# Mutational analysis of a nanobody against a Sphingomonas DUF2604 domain-containing protein

Target sequence: MSNSDNGHGGQDNKFEVTVSFNGINKPLEVNKNQAVQSVIPRALELFHQSGDTVGLFLGGTELQPHNSVEDSGITPGAVLILRPRQVRGG

Starting nanobody (VHH): QVQLVESGGGLVRTGGSLRLSCAASGSIFDIDSAKWYRQAPGLQREWIATILSGDITAYASSVEGRFTGSRENEETVYLYLNNLEPEDTAVYYCEVVDGYDFESYWGQGTQVTVSS

Folding the sequences together gives this model.
């Protein structure tokens, strides 16, 4: 039998991204099927941060929790920025 | 092996309502996301809803305001179909991503038929 895996979990589903916070980079393994909602807590945990004031960004755009990693355009080696949201005060 | 089973489809008149459900028959650690899709004959499968934890949902514009997704627990996902129209006729599928290994599982589909 070939090494091709035609099951549900292919070896291309998992990959590494970089999470950057205050100029410090740490790796994070993600799965293309994973909802961004579940990536955010892992990124926060890497830096001991709370999600109340900090968001996760790709290319200047805050990631939407309901999109998958794949649907968000996140690819292997992507740099995800963990930073404060720019919110006009209320 | 995890198996998903959709149910709740059937024949309904225009303006009617149905509740679809999707349940795992095996062990799933936690639901990372649940999605509903539909496929009408001869068309590509269409995403219609995503349900996350914490009451976070998203909908395709074609169904927003008429369909509501929910999760009751870590094992069962629902889609409430209201104000149904004939163009809603399709096989409806659920997809669940397991929160442990992020593997994607699909059900076999449930037929929804909306008569005029």

The starting site on the DUF2604 protein comprised residues between N31 and S38, together with H66 and D71. The binder's CDR1 met target A35, S38 and D71, its CDR2 met Q37 and H66, and its CDR3 met N31, N33 and Q34. Numbering is sequential along each chain and follows no antibody scheme. All structures were modeled, and every effect on binding is a prediction rather than a measurement.

## Trial 1: L52Y/D101Q/F102N

The calculation disfavored L52Y/D101Q/F102N relative to the starting design. Binder L52 had rested against target Q37 and H66. Binder F102 had covered target N31 and Q34 while its backbone hydrogen-bonded to N33, whereas binder D101 was peripheral. The variant could not be placed reliably, possibly because two nonpolar contact residues changed together.

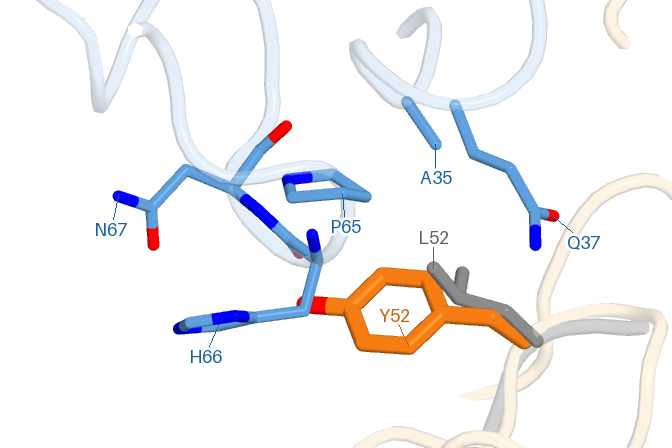
L52Y overlaid on the earlier pose near target Q37 and H66, with the old side chain gray, the new one orange and target residues blue. The close-ups each come from a single predicted structure, whose polar contacts are dashed; the discussion ignores those that don't recur across predictions.

## Trial 2: D32E/S33A/S104K

D32E/S33A/S104K made little difference and was not kept. Binder E32 preserved the aspartate's hydrogen bonds to target S38 and the A35 backbone, while binder position 33 remained marginal. Binder K104 and I56 gained contact with target N33 and Q37, respectively, without a net predicted benefit.

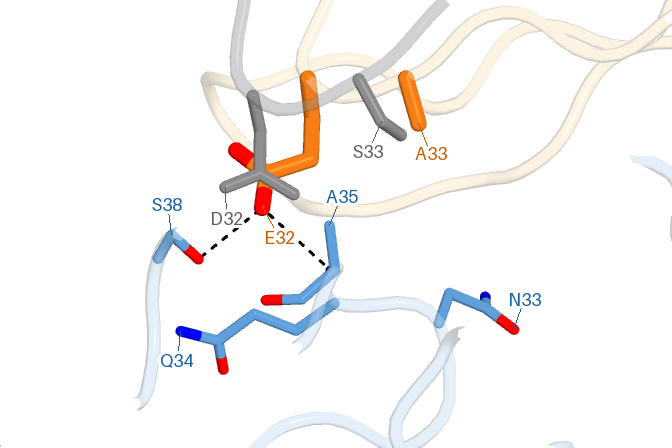
D32E and S33A beside target N33, Q34, A35 and S38.

## Trial 3: D32S/L52N

D32S/L52N was neither favored nor disfavored, so the starting design remained. The pose shifted, binder S32 made no lasting contact, and binder S53 traded its hydrogen bonds with target Q37 for bonds to the H66 backbone. A hydrogen bond from binder N52 to target N67 and a salt bridge from binder K35 to target E70 may have offset the losses.

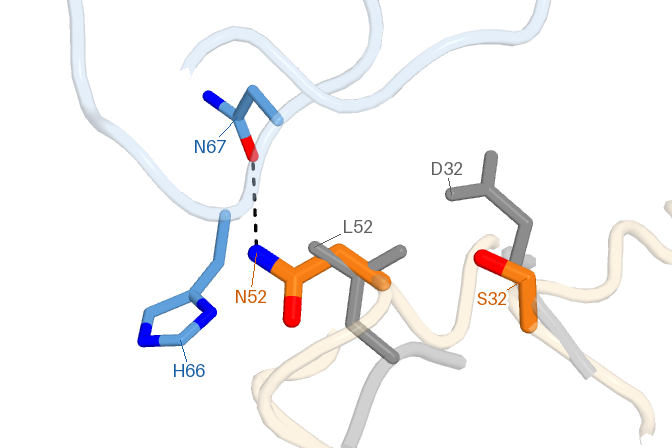
L52N and D32S with target H66 and N67, the old binder overlaid on the new pose.

## Trial 4: L52W/S53T

L52W/S53T was disfavored. Binder L52 and S53 had both engaged target Q37, through packing and hydrogen bonds respectively, and no dependable pose emerged without them. A bulky indole next to a branched threonine may have crowded this part of the site.

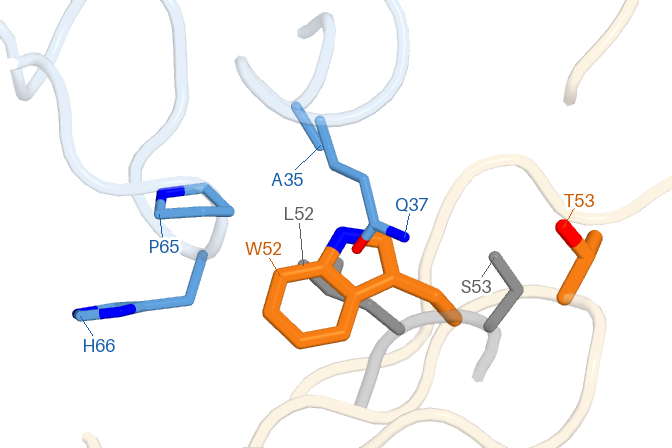
L52W and S53T near target Q37, P65 and H66.

## Trial 5: L52P/S53L/E103P

The calculation disfavored L52P/S53L/E103P. The binder's placement became uncertain. Leucine removed the hydroxyl of binder S53, a hydrogen-bonding partner of target Q37, and the prolines may have distorted CDR2 and CDR3, but these effects could not be separated.

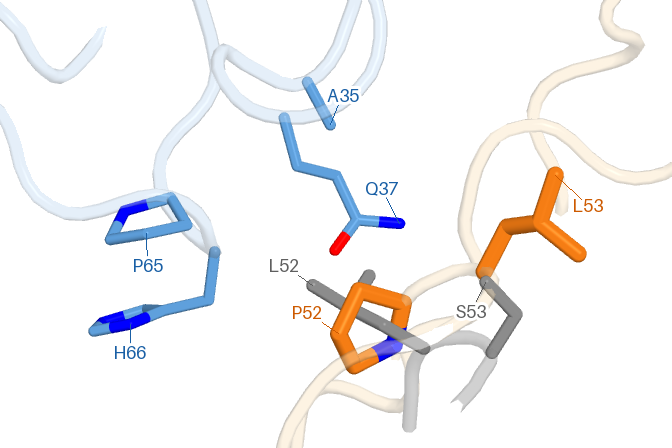
L52P and S53L near target A35, Q37 and H66.

## Trial 6: D32Q

On its own, D32Q was disfavored. Binder D32 had hydrogen-bonded to target S38 and the A35 backbone, and glutamine gave no reliable pose. Neither length nor lost charge clearly explained this, since glutamate and serine had each been tolerated alongside other mutations.

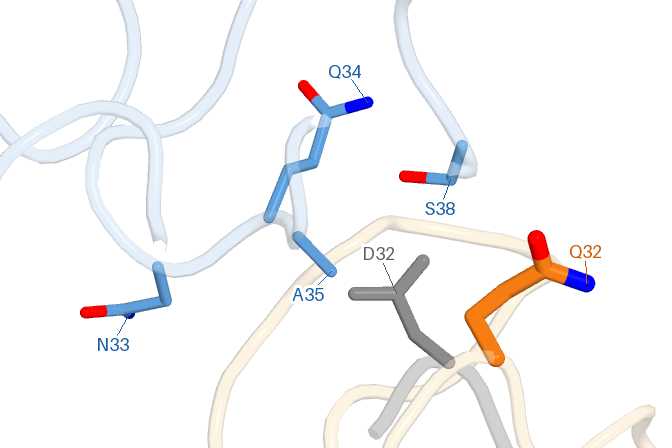
D32Q beside target N33, Q34, A35 and S38.

## Trial 7: L52Y/F102R/S104Y

L52Y/F102R/S104Y was disfavored against the starting design. No convincing complex was obtained. Flexible, charged arginine may have been a poor substitute for the flat ring of binder F102 on target N31 and Q34, although either new tyrosine could also have interfered.

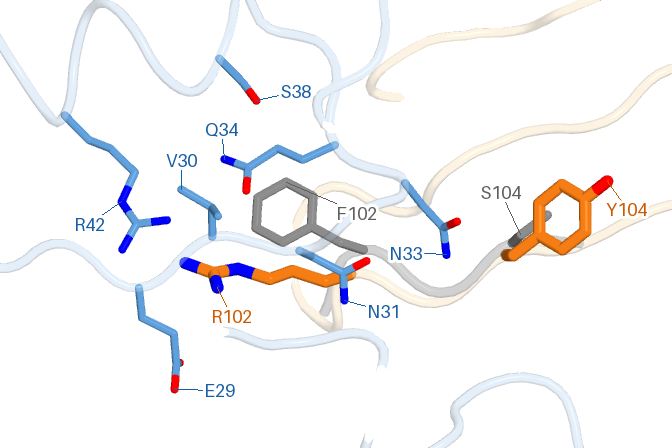
F102R and S104Y overlaid on the earlier pose near target N31, N33 and Q34.

## Trial 8: A58Y/S104K

The calculation favored A58Y/S104K, which became the best design so far. Binder Y58 lay against target H66 as alanine had, presumably offering the imidazole a broader surface. Binder K104 reached along target N33, which serine had only grazed. S104K had been part of a neutral combination in trial 2, hinting at a role for the tyrosine without isolating it.

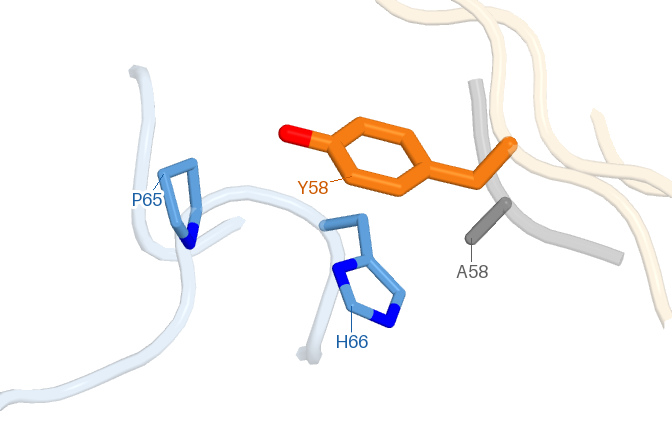
A58Y beside target P65 and H66.

## Trial 9: E103A

E103A was favored and carried forward. Binder E103 had only brushed target N13, whereas alanine settled against target G7. Binder K104 gained a backbone-to-backbone hydrogen bond with that glycine, and binder R45 and Y93 met target M1. A small, uncharged side chain probably let the target's N-terminal segment approach more closely.

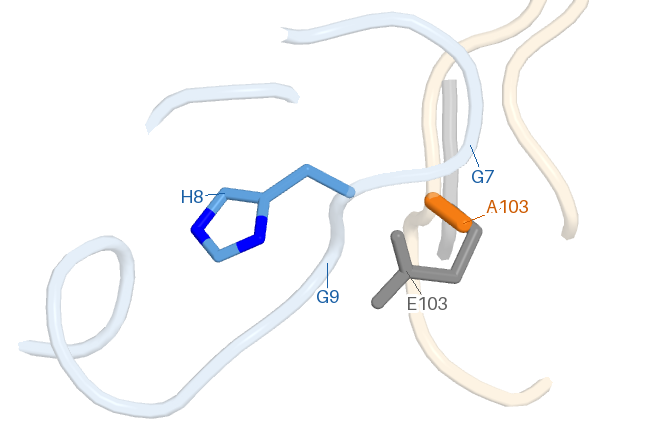
E103A near target G7, H8 and G9, the old binder overlaid on the new pose.

## Trial 10: V97Y

V97Y was strongly disfavored relative to the best design so far. Binder V97 had sat against target N33, and the tyrosine variant could not be positioned with confidence. Because binder F102 and K104 also met that asparagine, there was probably little room for an added ring.

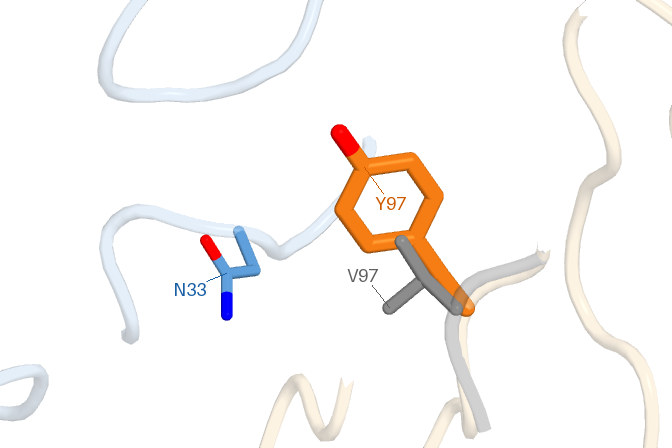
V97Y overlaid on the earlier pose beside target N33.

## Trial 11: K35W/L52V/I56F

K35W/L52V/I56F was favored by the calculation, and all three mutations were kept. Binder W35 replaced a salt bridge to target D71 with packing against A35 and S68 and a hydrogen bond to the H66 backbone. Binder V52 touched target Q37 and S38, where leucine had touched Q37, P65 and H66. Binder F56 engaged target Q37 more fully than isoleucine had, and binder Y58 hydrogen-bonded to it.

These gains apparently outweighed further losses: the bonds from binder D32 to target A35 and from binder S53 to target Q37, and the contact of binder R45 with target M1.

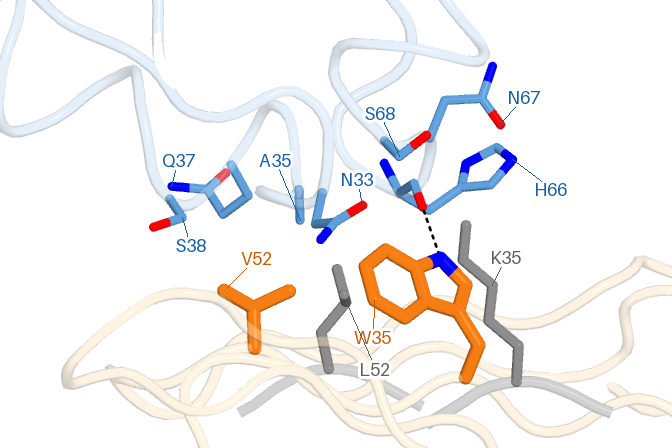
K35W and L52V among target A35, Q37, S38, H66 and S68.

## Trial 12: F56I/Y58S/A103E

The calculation strongly disfavored F56I/Y58S/A103E. The mutations removed two rings that together covered target Q37, P65 and H66, and restored a charged side chain where alanine had met target G7. No reliable pose remained, plausibly because two regions of the interface were disturbed at once.

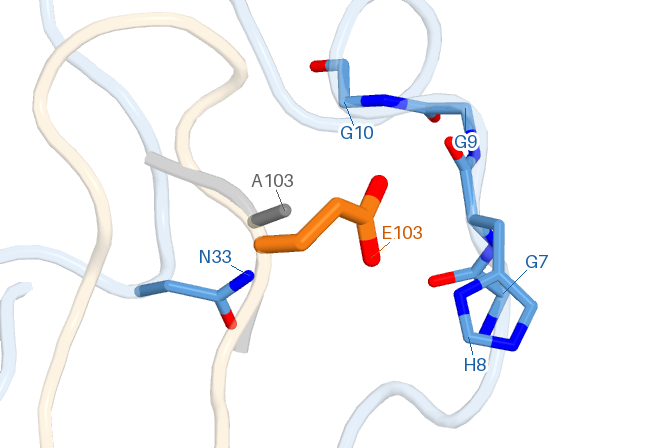
A103E near target G7 to G10 and N33.

## Trial 13: W35H/V52Y/F102L

W35H/V52Y/F102L was heavily disfavored. The binding geometry was left unresolved. Histidine offered less surface than tryptophan for target A35 and S68, tyrosine added bulk near Q37 and S38, and leucine removed the ring facing N31 and Q34. Any of these could have contributed.

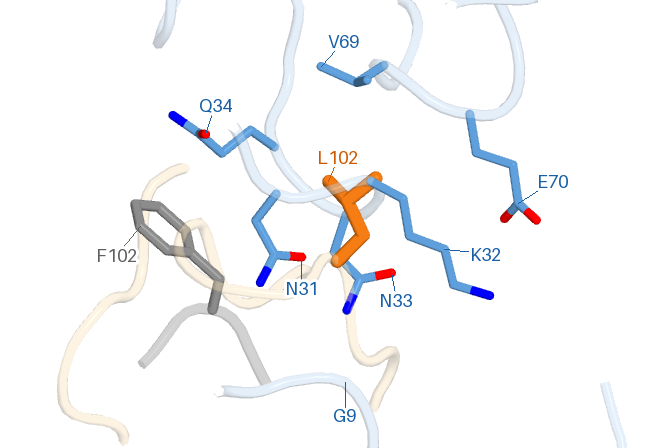
F102L overlaid on the earlier pose near target N31, N33 and Q34.

## Trial 14: S53R/D55G/D101N

S53R/D55G/D101N was favored and became the best design so far. Binder positions 53 and 55 had no persistent target contact before or after, and binder N101, like the aspartate, only skimmed target G10 and N31. The contacts therefore did not explain the gain. A more positive net charge or altered loop flexibility may have helped.

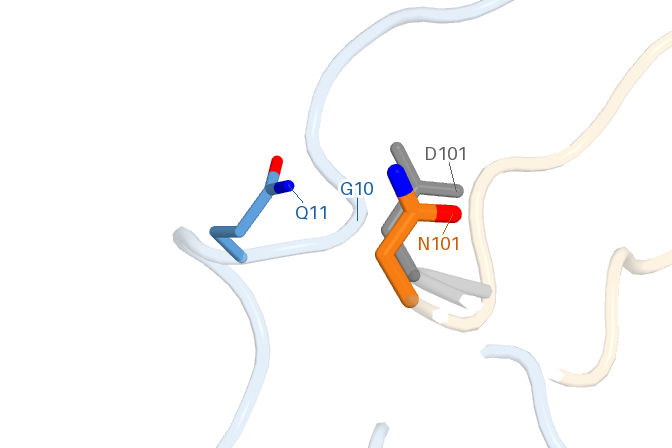
D101N near target G10 and Q11.

## Trial 15: D32E/W35K/G99A

D32E/W35K/G99A was disfavored by a wide margin. Binder K35 recovered the salt bridge to target D71 but gave up the tryptophan's contacts with A35, H66 and S68. Binder V52 and A103 also lost contact with target S38 and G7, respectively. Since binder E32 still bonded to target S38 and binder A99 made no lasting contact, losing the indole was the likeliest cause, though it was not isolated.

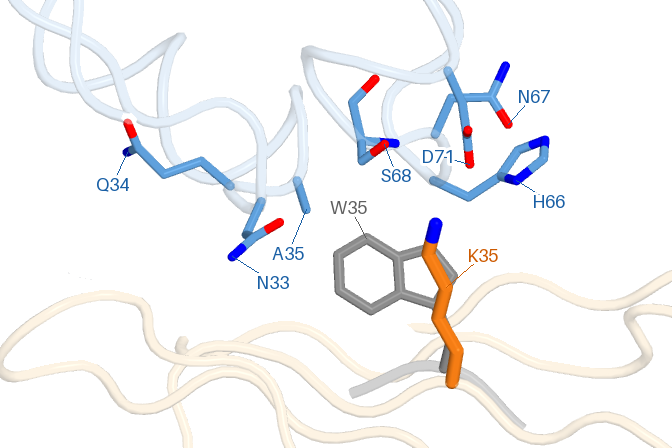
W35K among target A35, H66, S68 and D71.

## Trial 16: F56L

The calculation disfavored F56L. Binder F56 had spanned target Q37 and D52, whereas leucine reached only Q37. A new hydrogen bond from binder T50 to the target H66 backbone did not compensate, suggesting that the ring's reach and shape mattered beyond its hydrophobicity.

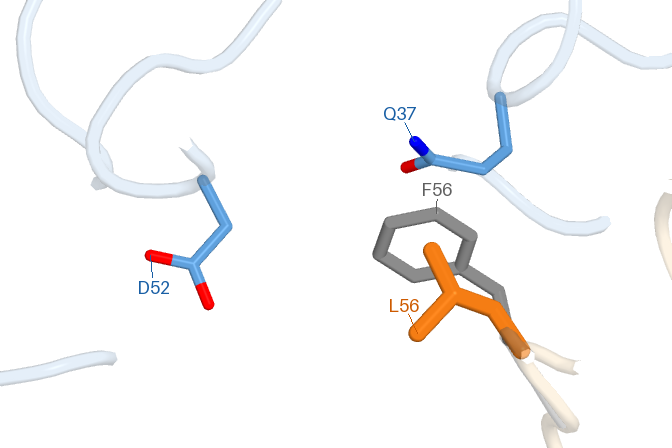
F56L beside target Q37 and D52.

## Trial 17: T50K/N101L/F102S

T50K/N101L/F102S was strongly disfavored. No trustworthy pose was found. Lysine introduced length and charge where binder T50 had touched target H66, and serine removed the ring covering target N31 and Q34. Either seemed a likelier cause than replacing the binder's peripheral N101.

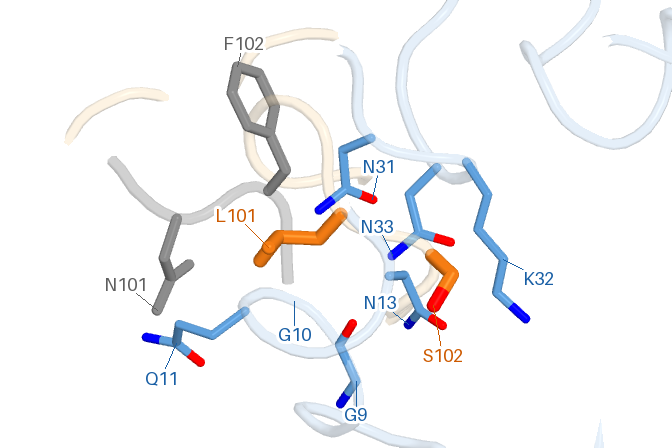
F102S and N101L overlaid on the earlier pose near target G10, N31 and N33.

## Trial 18: K104H

The single mutation K104H was sharply disfavored. Binder K104 had lain against target N33 and shared a backbone hydrogen bond with target G7, and histidine left the placement uncertain. A rigid ring may have fitted poorly where a flexible lysine, or the small serine of earlier designs, could be accommodated.

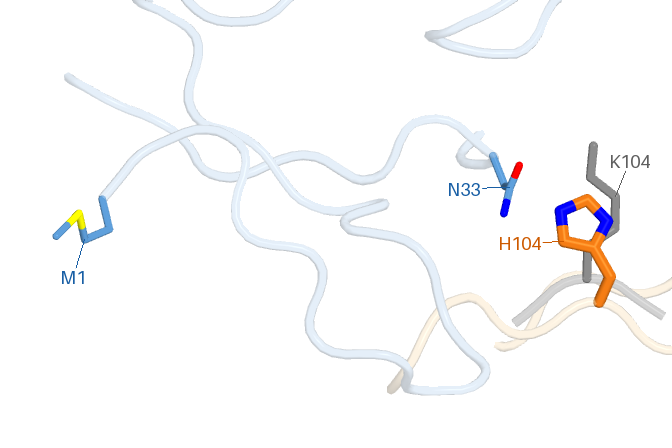
K104H near target M1 and N33.

## Trial 19: G99W/K104Q

The calculation strongly disfavored G99W/K104Q. The binder adopted a different pose. Its W99, replacing a glycine without lasting contacts, lay against target F21, V54, R83 and P84 and hydrogen-bonded to Q49. Binder Q104 bonded to target R83 and the R85 backbone instead of engaging G7 and N33. These new contacts apparently could not replace the earlier interface.

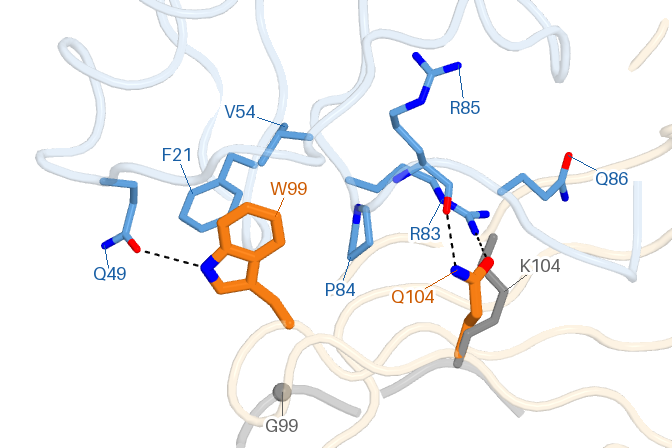
K104Q and G99W near target F21, Q49, R83 and R85, the old binder overlaid on the new pose.

## The final design and what the target favors

The best design overall came from trial 14 and was strongly favored over the start, with a confidently predicted interface. It carried K35W/L52V/S53R/D55G/I56F/A58Y/D101N/E103A/S104K.

Final sequence: QVQLVESGGGLVRTGGSLRLSCAASGSIFDIDSAWWYRQAPGLQREWIATIVRGGFTYYASSVEGRFTGSRENEETVYLYLNNLEPEDTAVYYCEVVDGYNFAKYWGQGTQVTVSS

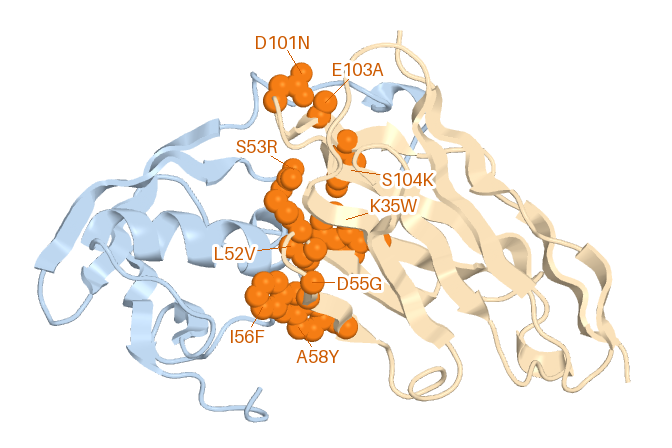
The final complex, with the target pale blue, the binder pale orange and side chains that differ from the start as orange spheres.

Around target A35, Q37 and H66, the predictions favored broad aromatic surfaces: binder W35 and Y58, each also forming a hydrogen bond, and F56, which was preferred to leucine. Compact binder T50 and V52 and framework W47 completed this patch, while binder D32 bonded to target S38.

Around target N31, N33 and Q34, the favored designs combined a compact binder V97, a flexible K104 and an aromatic F102, although the last was never mutated alone. At the target's N-terminus, they paired a small binder A103 with the K104 backbone and Y105 against target G7, while binder W106 covered target M1, S2, D5 and N6.

The predictions argued against binder Q32, Y97, E103 and H104. Less directly, they disfavored combinations that put a large ring or proline at binder position 52, or removed the large aromatic side chains at 35, 58 or 102. Overall, they favored aromatic packing supported by hydrogen bonds, with small side chains where the target approached closely.